# Fitting a minibinder to a Streptomyces STAS domain

A lone tryptophan sits in a loop at one edge of this site on a STAS domain-containing protein from Streptomyces. Beside it lies a helical surface that mixes small and hydrophobic side chains with charged ones.

Target: MTLQLPDGFRLKTVPTEAGDLCVRVIGDLDWDTADELTKVARGHLESGTPSRALRLDFTDLATCDSTGLAALLMIHRCAVATGRRLYLDHMPDRLVRLLELTGTLAHLTGAEEGAGRGTEER

Starting binder, a helical design of 89 residues: SNFSESDKKNVLEIIRELLKLYIYVKELIEENPESLKEILELIYDDAKNYAAKNKHIFSPEDRDEIKKEIKEAMGEDKAKEFAEILDSQ

Predicted structure:
Amino acid sequence: MTLQLPDGFRLKTVPTEAGDLCVRVIGDLDWDTADELTKVARGHLESGTPSRALRLDFTDLATCDSTGLAALLMIHRCAVATGRRLYLDHMPDRLVRLLELTGTLAHLTGAEEGAGRGTEER
Amino acid sequence: SNFSESDKKNVLEIIRELLKLYIYVKELIEENPESLKEILELIYDDAKNYAAKNKHIFSPEDRDEIKKEIKEAMGEDKAKEFAEILDSQ
């Protein structure tokens, strides 16, 4: 129901050739919009059709506050609970800094659990 | 139109995630610079504003539970302010 959302906020969903779902987040991710992203993402993750991953594309993200961060944490928890990977693509520098300052970047990206025990070996 | 039961669960879960984030950042402050104190106030302000916008969704039982959780996470002064928001019309 788009009448509930601020003008300029949009979620564009595109299935990928690999069976992943890509959700492009456009506009501000904040207290007005966080619930809608959570609802869309959880709906896809909890559906009966297995997909390989959920990708959130932040190319057109304008801002993200703590409410937006809380939504990302909930979506990640849902992805883990349903056996799916969550990818955070094209994060703008401000989002990366928020995740680093709050200590949530590695948790949300899963890089340390899956790849990374990974010290830089170079 | 009215909110579904799924929408009510999502709003409560978002507030609980903000509380968990607040607790986590608070634990980091004991070891970390003043910038983390600014993050705490940001998290609190966002939780307060989100609750104010969505207070009509909360049942009396949800309000009581959230007030208790906020008191435990954020202390009595912030819990009192937050409770006034939830109990106001």
């Amino acid at each position: 129901m788009t009448l509930q959302l601020p003008d300029g906020f949009r979620l564009k969903t595109v299935p990928t050739e690999a069976g992943d779902l890509c959700v492009r987040v456009i506009g501000d991710l904040d207290w007005d919009t966080a619930d809608e992203l959570t609802k869309v993402a959880r709906g896809h993750l909890e559906s009966g059709t297995p997909s390989r991953a959920l990708r959130l594309d932040f190319t057109d993200l304008a801002t993200c506050d703590s409410t937006g961060l809380a939504a990302l944490l909930m979506i990640h928890r849902c992805a883990v609970a349903t056996g799916r990977r969550l990818y955070l693509d094209h994060m703008p520098d401000r989002l990366v800094r928020l995740l680093e300052l709050t200590g949530t970047l590695a948790h949300l990206t899963g890089a340390e659990e899956g790849a990374g025990r990974g010290t830089e070996e170079r | 139109s009215n909110f579904s039961e799924s929408d009510k669960k999502n709003v409560l879960e978002i507030i609980r995630e903000l509380l968990k984030l607040y607790i986590y950042v608070k634990e980091l402050i004991e070891e970390n610079p003043e910038s983390l104190k600014e993050i705490l106030e940001l998290i609190y302000d966002d939780a307060k504003n989100y609750a104010a916008k969505n207070k009509h969704i909360f049942s009396p039982e949800d309000r009581d539970e959230i007030k208790k959780e906020i008191k435990e996470a954020m202390g009595e002064d912030k819990a009192k302010e937050f409770a006034e928001i939830l109990d106001s019309q």

Nothing here was measured: every structure and outcome is a computer prediction. Each variant carries swaps in the binder and is compared with the parent, the best design so far. The first parent has no reliably predicted position on the target.

## The binder's first two helices

What comes of tyrosine in place of Glu17, in helix 1, with asparagine in place of Lys53, in helix 2? The variant scores below the parent. Neither design docks convincingly, so there are no contacts to explain the difference.

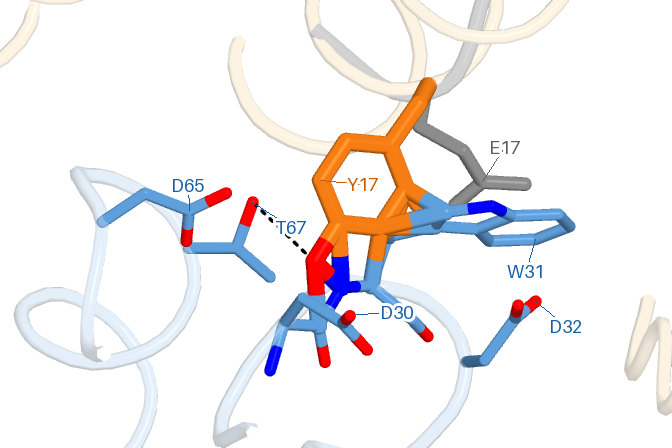
Tyrosine in place of Glu17 near target Trp31, Asp32 and Asp65, designs superimposed, with the old side chain gray, the new one orange and target residues blue. Dashes in these pictures mark polar contacts in a single prediction; a bond that most other predictions lack is treated as absent in the text.

How about isoleucine in place of Leu21 and valine in place of Lys53? This pair underperforms in silico. Both newcomers branch close to the backbone, which helices tend to dislike, but with the binder's placement still uncertain, that is only a guess.

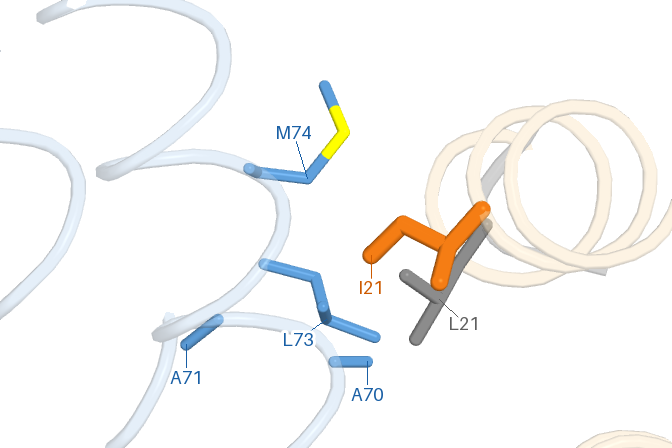
Isoleucine in place of Leu21 near target Ala70, Leu73 and Met74, designs superimposed.

What if we put serine in place of Asn2 and histidine in place of Leu36? The variant scores above the parent and takes over that role. The binder now has a credible position, with His36 in helix 2 resting against the target's Leu101. Ser2, in a loop, makes no lasting contact, so histidine is the likelier contributor, though the swaps came together.

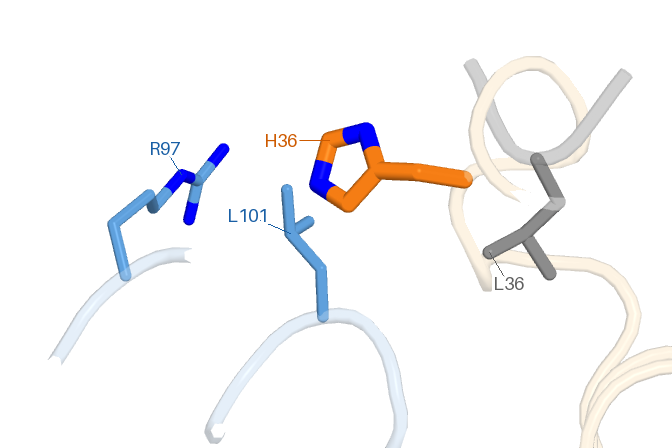
Histidine in place of Leu36, with target Arg97 and Leu101.

## Around the target's Gly103 and Arg77

With those swaps kept, what does leucine in place of both Tyr24 and His36 do? Predicted binding is far weaker. In the parent, Tyr24 lies against the target's Gly103 and hydrogen-bonds to its backbone, while His36 meets Leu101. The variant has no dependable placement, and we cannot divide the blame.

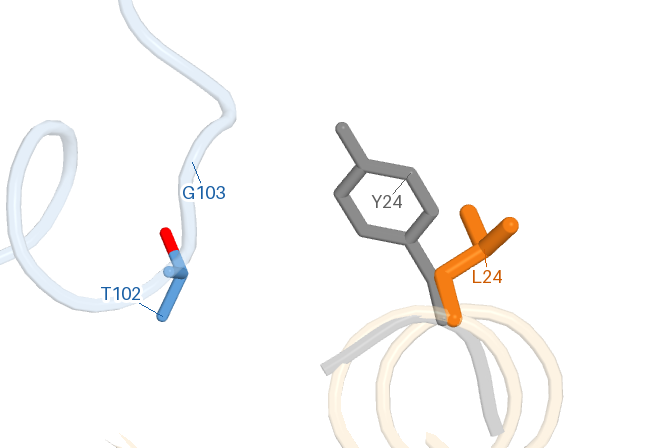
Leucine in place of Tyr24 by target Thr102 and Gly103, designs superimposed.

What about tyrosine in place of Glu17 again, now with leucine in place of Ile43? The variant scores far below the parent, and the docking becomes uncertain. Ile43 only grazes the target, whereas Glu17 lies across the target's Ala70, Leu73 and Met74 and forms a salt bridge with Arg77. Tyrosine cannot supply that charge, which may be the larger loss.

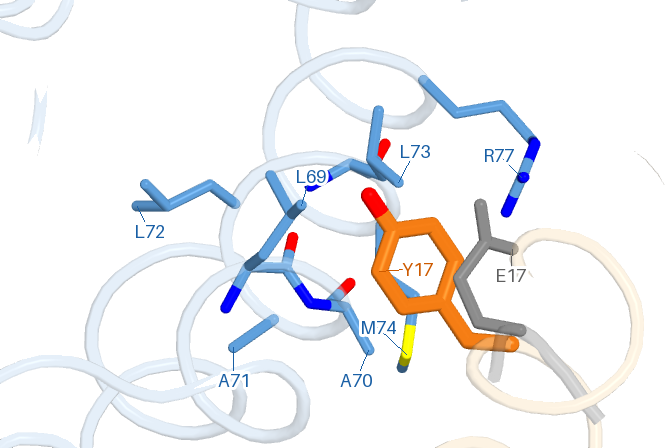
Tyrosine in place of Glu17 by target Ala70, Leu73, Met74 and Arg77, designs superimposed.

Where do we land with arginine in place of Leu28, valine in place of Ala51, leucine in place of Ala79 and aspartate in place of Glu81? This variant outperforms the parent in silico by a wide margin, and all four swaps carry forward. Their own contacts do not explain it: Arg28 skims the target's Thr102 and Gly103 as leucine did, and the others make no lasting contact. Elsewhere, the binder's Asn10 and Ile14 gain the target's Thr38, and Leu18 gains Thr67, suggesting that helix 1 sits differently.

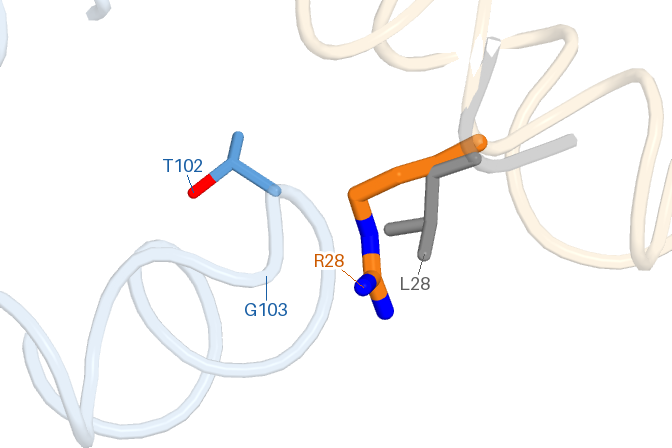
Arginine in place of Leu28, with target Thr102 and Gly103.

## Across the face, from the target's Trp31 to Leu101

What follows from methionine in place of Ile14, tyrosine in place of Leu18, asparagine in place of Tyr24 and leucine in place of Lys53? Predicted binding is much weaker. Residue 14 leaves the target's Ala34, Asp35 and Thr38 for Ala70, Ala71 and Met74. Leu53 keeps the target's Trp31 but loses lysine's hydrogen bond to the Asp32 backbone, and the binder's Asn49 slips off Trp31. Tyr18 adds a hydrogen bond to the target's Thr67, and Asn24 trades the Gly103 backbone for that of Thr102, but new hydrogen bonds need not mean a better design.

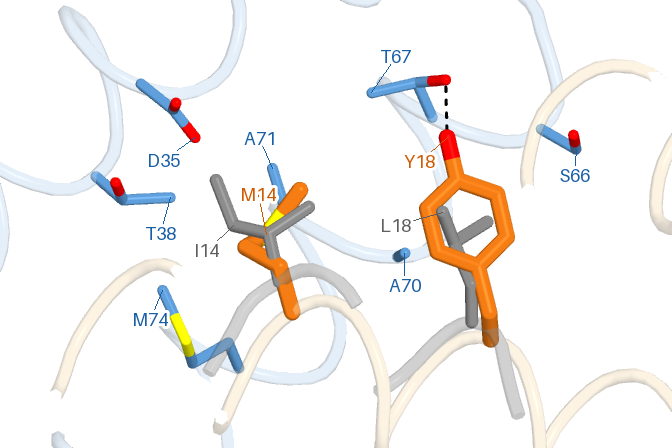
Methionine in place of Ile14 and tyrosine in place of Leu18, with target Asp35, Thr38, Thr67, Ala70 and Met74.

What if we restore asparagine in place of Ser2, leucine in place of both Arg28 and His36, and alanine in place of Val51? The variant scores well below the parent. Leu36 only brushes the target's Leu101, and Leu28 loses even arginine's light touch. The binder's Asn10 switches from the target's Thr38 to Arg42, and Ile39 from Thr102 to Leu101. Some of these earlier swaps evidently matter, though we cannot say which.

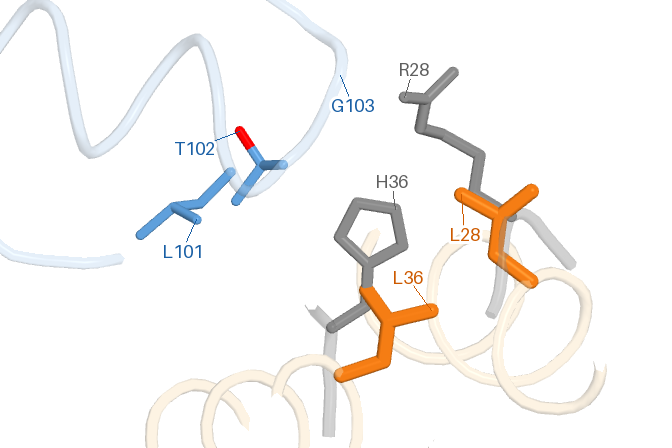
Leucine in place of His36 and Arg28, with target Leu101, Thr102 and Gly103.

How does leucine in place of both Tyr24 and Ile39 fare? It underperforms in silico. Leu24 gives up the hydrogen bond to the target's Gly103, while Leu39 covers Leu101 as well as Thr102. Farther away, the binder's Ile14 loses the target's Ala34, Asp35 and Thr38, so a local gain in packing may come at a distant cost.

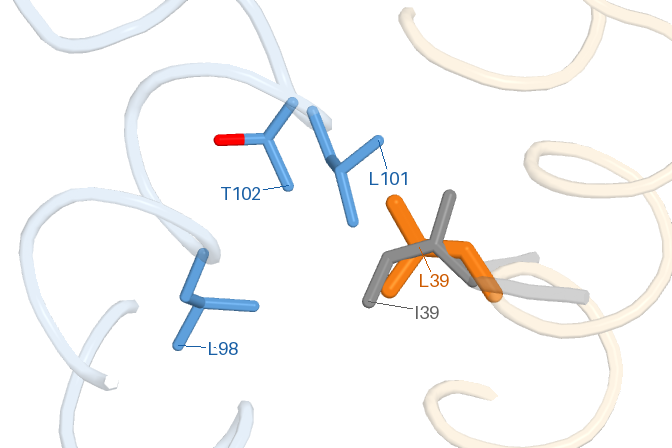
Leucine in place of Ile39, with target Leu98, Leu101 and Thr102.

And leucine in place of Ile39, phenylalanine in place of both Leu42 and Tyr50, and asparagine in place of Lys53? Predicted binding is far weaker. Phe50 still meets the target's Trp31 and Thr67 but lacks the hydroxyl that bonded to Asp35, and the shorter Asn53 no longer reaches Asp32. Leu39 and Phe42 make only glancing contact, and Tyr24 loses its bond to the target's Gly103. The missing polar links around the tryptophan plausibly contribute.

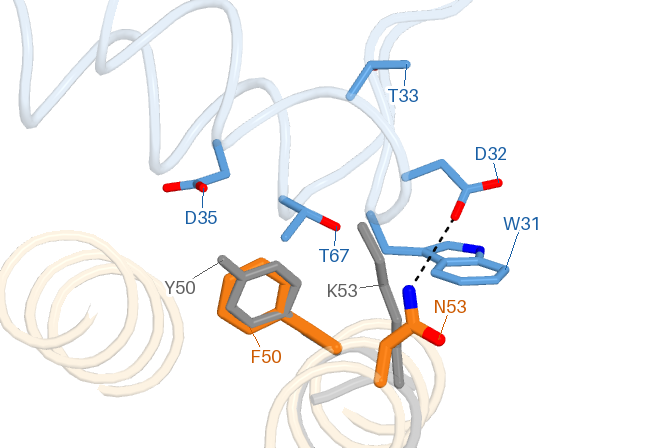
Phenylalanine in place of Tyr50 and asparagine in place of Lys53, with target Trp31, Asp32, Asp35 and Thr67.

## Helix 1 and the target's basic residues

What happens with serine in place of Asp7, methionine in place of Glu13, valine in place of Ile14 and glycine in place of Leu18? The variant scores below the parent. Salt bridges from Asp7 to the target's Lys39 and from Glu13 to Arg42 disappear, although Met13 keeps the contact with Met74. Val14 and Gly18 hardly reach the surface their larger predecessors covered. Both charge pairing and packing probably suffer.

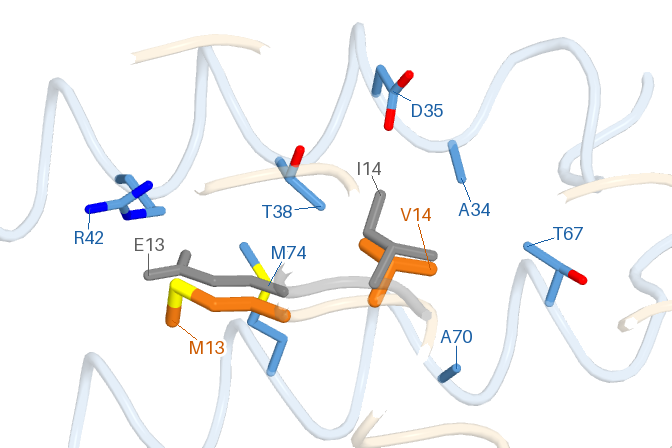
Valine in place of Ile14 and methionine in place of Glu13, with target Asp35, Thr38, Arg42 and Met74.

What do we get from leucine in place of Glu17 and tyrosine in place of Arg28? The variant underperforms heavily in silico. Leucine might seem suited to the target's hydrophobic patch, yet it keeps only Met74, losing Ala70, Leu73 and the Arg77 salt bridge. Tyr28 just grazes the target's Glu100 and Leu101. Glutamate seems to do two jobs, packing with its stem and pairing with its tip.

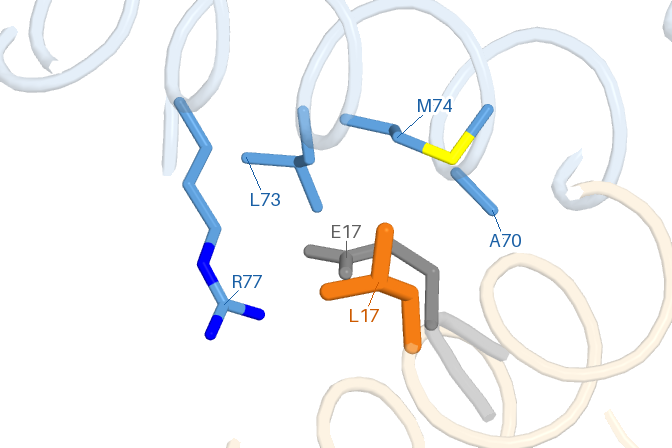
Leucine in place of Glu17, with target Ala70, Leu73, Met74 and Arg77.

What of tyrosine in place of Glu13 and valine in place of Ile39? This pair scores far below the parent. No trustworthy complex emerges. Tyrosine cannot reproduce the salt bridge to the target's Arg42, and valine offers Thr102 less surface than isoleucine, so either could contribute.

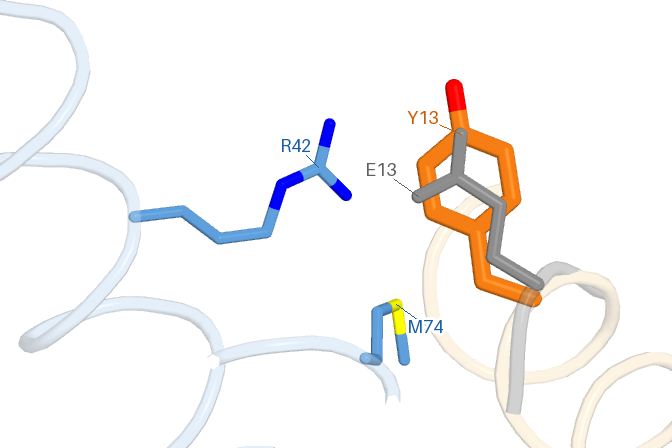
Tyrosine in place of Glu13, with target Arg42 and Met74.

How does the binder respond to glycine in place of Glu17, glutamine in place of Leu18, glutamate in place of Arg28 and tyrosine in place of Ser35? Predicted binding is much weaker, with no settled position on the target. Glycine removes the side chain that reached the target's Arg77 and may loosen the helix. Glutamine puts a polar group where leucine covered the target's Ser66, Thr67 and Ala70. Residues 28 and 35 had only faint contacts to lose.

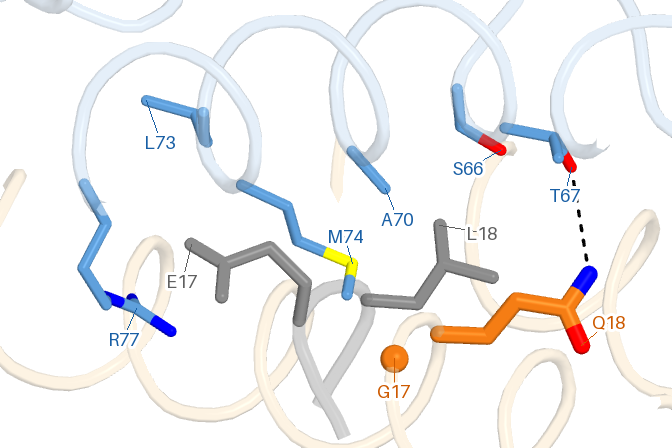
Glycine in place of Glu17 and glutamine in place of Leu18, with target Ser66, Thr67, Ala70 and Arg77.

What is the effect of lysine in place of Asn10 and threonine in place of Ile39? The variant falls far below the parent's score. Asn10 hydrogen-bonded to the target's Thr38 and Asp35 backbone; lysine instead brings a positive charge near the target's Lys39. Repulsion may explain why the binder's Asp7 also loses its salt bridge there. Thr39, meanwhile, scarcely reaches the target's Leu101 and Thr102.

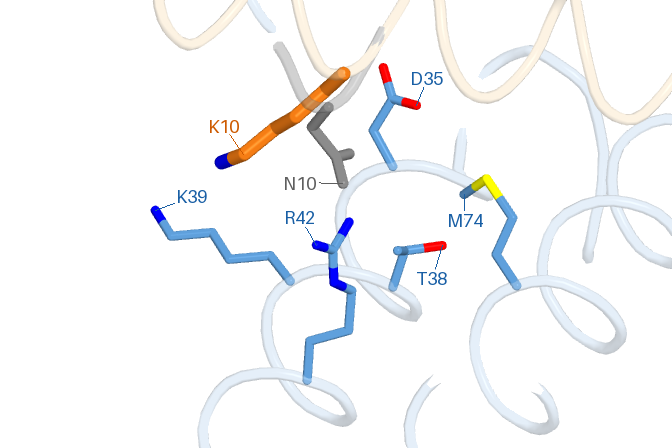
Lysine in place of Asn10, with target Asp35, Thr38, Lys39 and Arg42.

What about valine in place of Glu17 and lysine in place of Arg28? In silico, it underperforms by a large margin. Valine keeps the target's Ala70 and Leu73 but loses Met74 and Arg77, while Lys28 makes no lasting contact. Every replacement of Glu17 has fared poorly, which suggests its charge matters, though each came with other swaps.

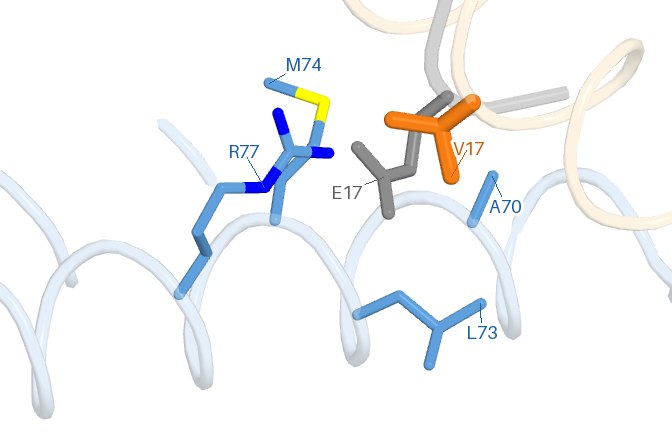
Valine in place of Glu17, with target Ala70, Leu73, Met74 and Arg77.

## Binder position 24 and the far end of helix 2

What results from tryptophan in place of Tyr24 and methionine in place of Asp46? Predicted binding is far weaker, and the placement is no longer reliable. Although close to the target's Asp65, a like charge, Asp46 hydrogen-bonds to both the backbone and side chain of Ser66. Methionine cannot match that, and tryptophan may be too bulky beside the target's Gly103.

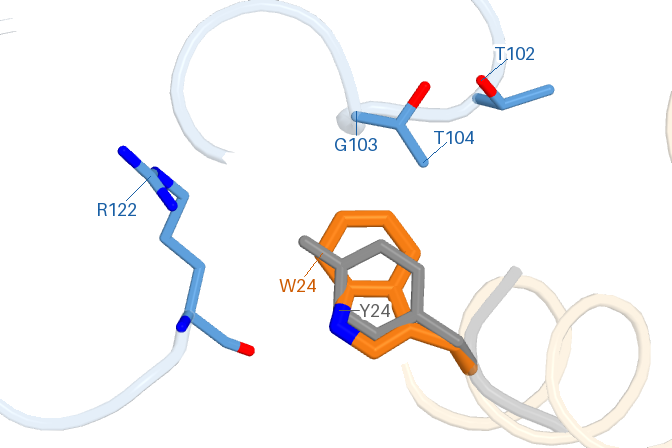
Tryptophan in place of Tyr24 by target Thr102, Gly103 and Thr104, designs superimposed.

How do histidine in place of Tyr24 and glutamate in place of Tyr50 compare? They score far below the parent. His24 stays against the target's Gly103 and bonds to the backbone there and at Thr102. Glu50, however, abandons the target's Trp31 and Thr67 and faces Asp35 with a like charge where tyrosine offered a hydrogen bond. That makes position 50 the stronger suspect.

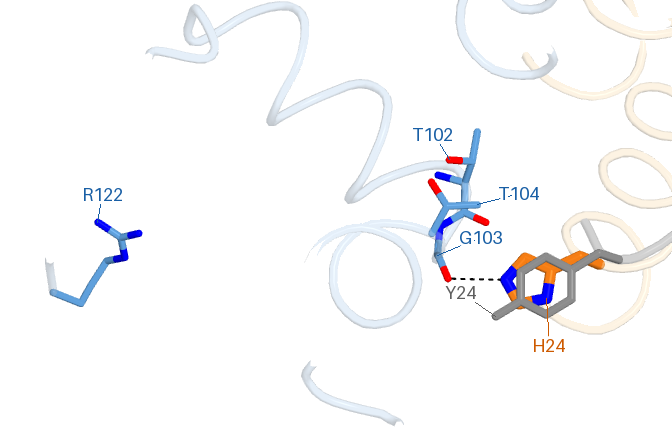
Histidine in place of Tyr24, with target Thr102, Gly103 and Thr104.

And leucine in place of Tyr24 with lysine in place of Asn49? Predicted binding is far stronger, and both swaps are kept. Leu24 only skims the target's Thr102 and Thr104, so the Gly103 hydrogen bond is dispensable here, and the binder's Ile39 moves from Thr102 to Leu101. Lys49 lies against the target's Trp31 as asparagine did, and its positive charge may suit that aromatic ring and the acidic residues nearby. Leu24 also appeared in two poorer variants, which points toward lysine or the combination, but neither swap was tried alone.

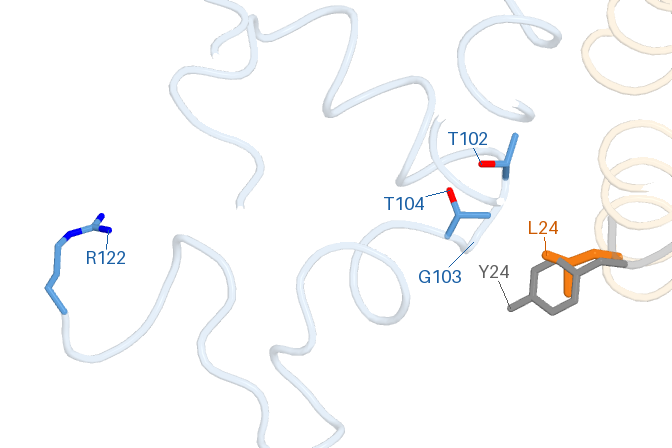
Leucine in place of Tyr24, with target Thr102, Gly103 and Thr104.

## The whole interface

That last variant is the best overall, scoring far above the start with a confidently predicted interface. It carries Ser2, Leu24, Arg28, His36, Lys49, Val51, Leu79 and Asp81.

Final binder: SSFSESDKKNVLEIIRELLKLYILVKERIEENPESHKEILELIYDDAKKYVAKNKHIFSPEDRDEIKKEIKEAMGEDKLKDFAEILDSQ

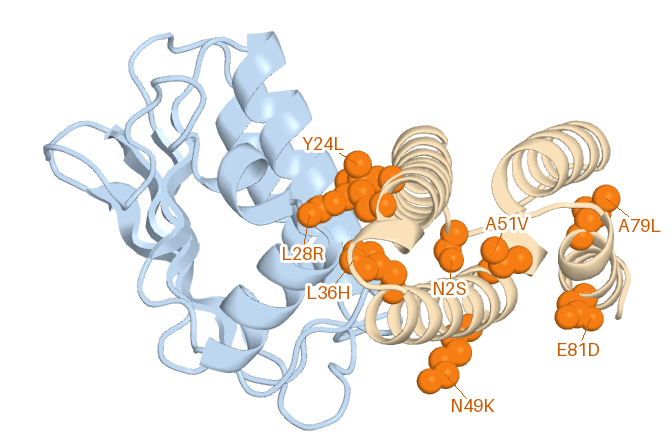
The final complex, target pale blue and binder pale orange, with side chains that differ from the start as orange spheres.

So what does this target want? Along helix 1, the predictions favor acidic side chains facing its basic ones: binder Asp7 with Lys39, Glu13 with Arg42 and Glu17 with Arg77. Among them fit a neutral hydrogen bonder, Asn10, for the target's Asp35 and Thr38, and aliphatic residues: Ile14 on Thr38, Leu18 on Ser66 and Ala70, and Leu21 and Val25 around Thr102.

Along helix 2, they favor binder His36 bonding to the target's Leu101 backbone, Ile39 against that same leucine, and Asp46 bonding to Ser66. The target's Trp31 is best served by binder Lys49, Tyr50 and Lys53, with the tyrosine hydroxyl reaching Asp35 and Lys53 forming a salt bridge with Asp32.

Although the evidence comes from combined swaps, the predictions argue against removing helix 1's acids, shrinking its hydrophobic side chains, or placing positive charge at binder position 10 or negative charge at 50. They also caution against judging a design by any single hydrogen bond.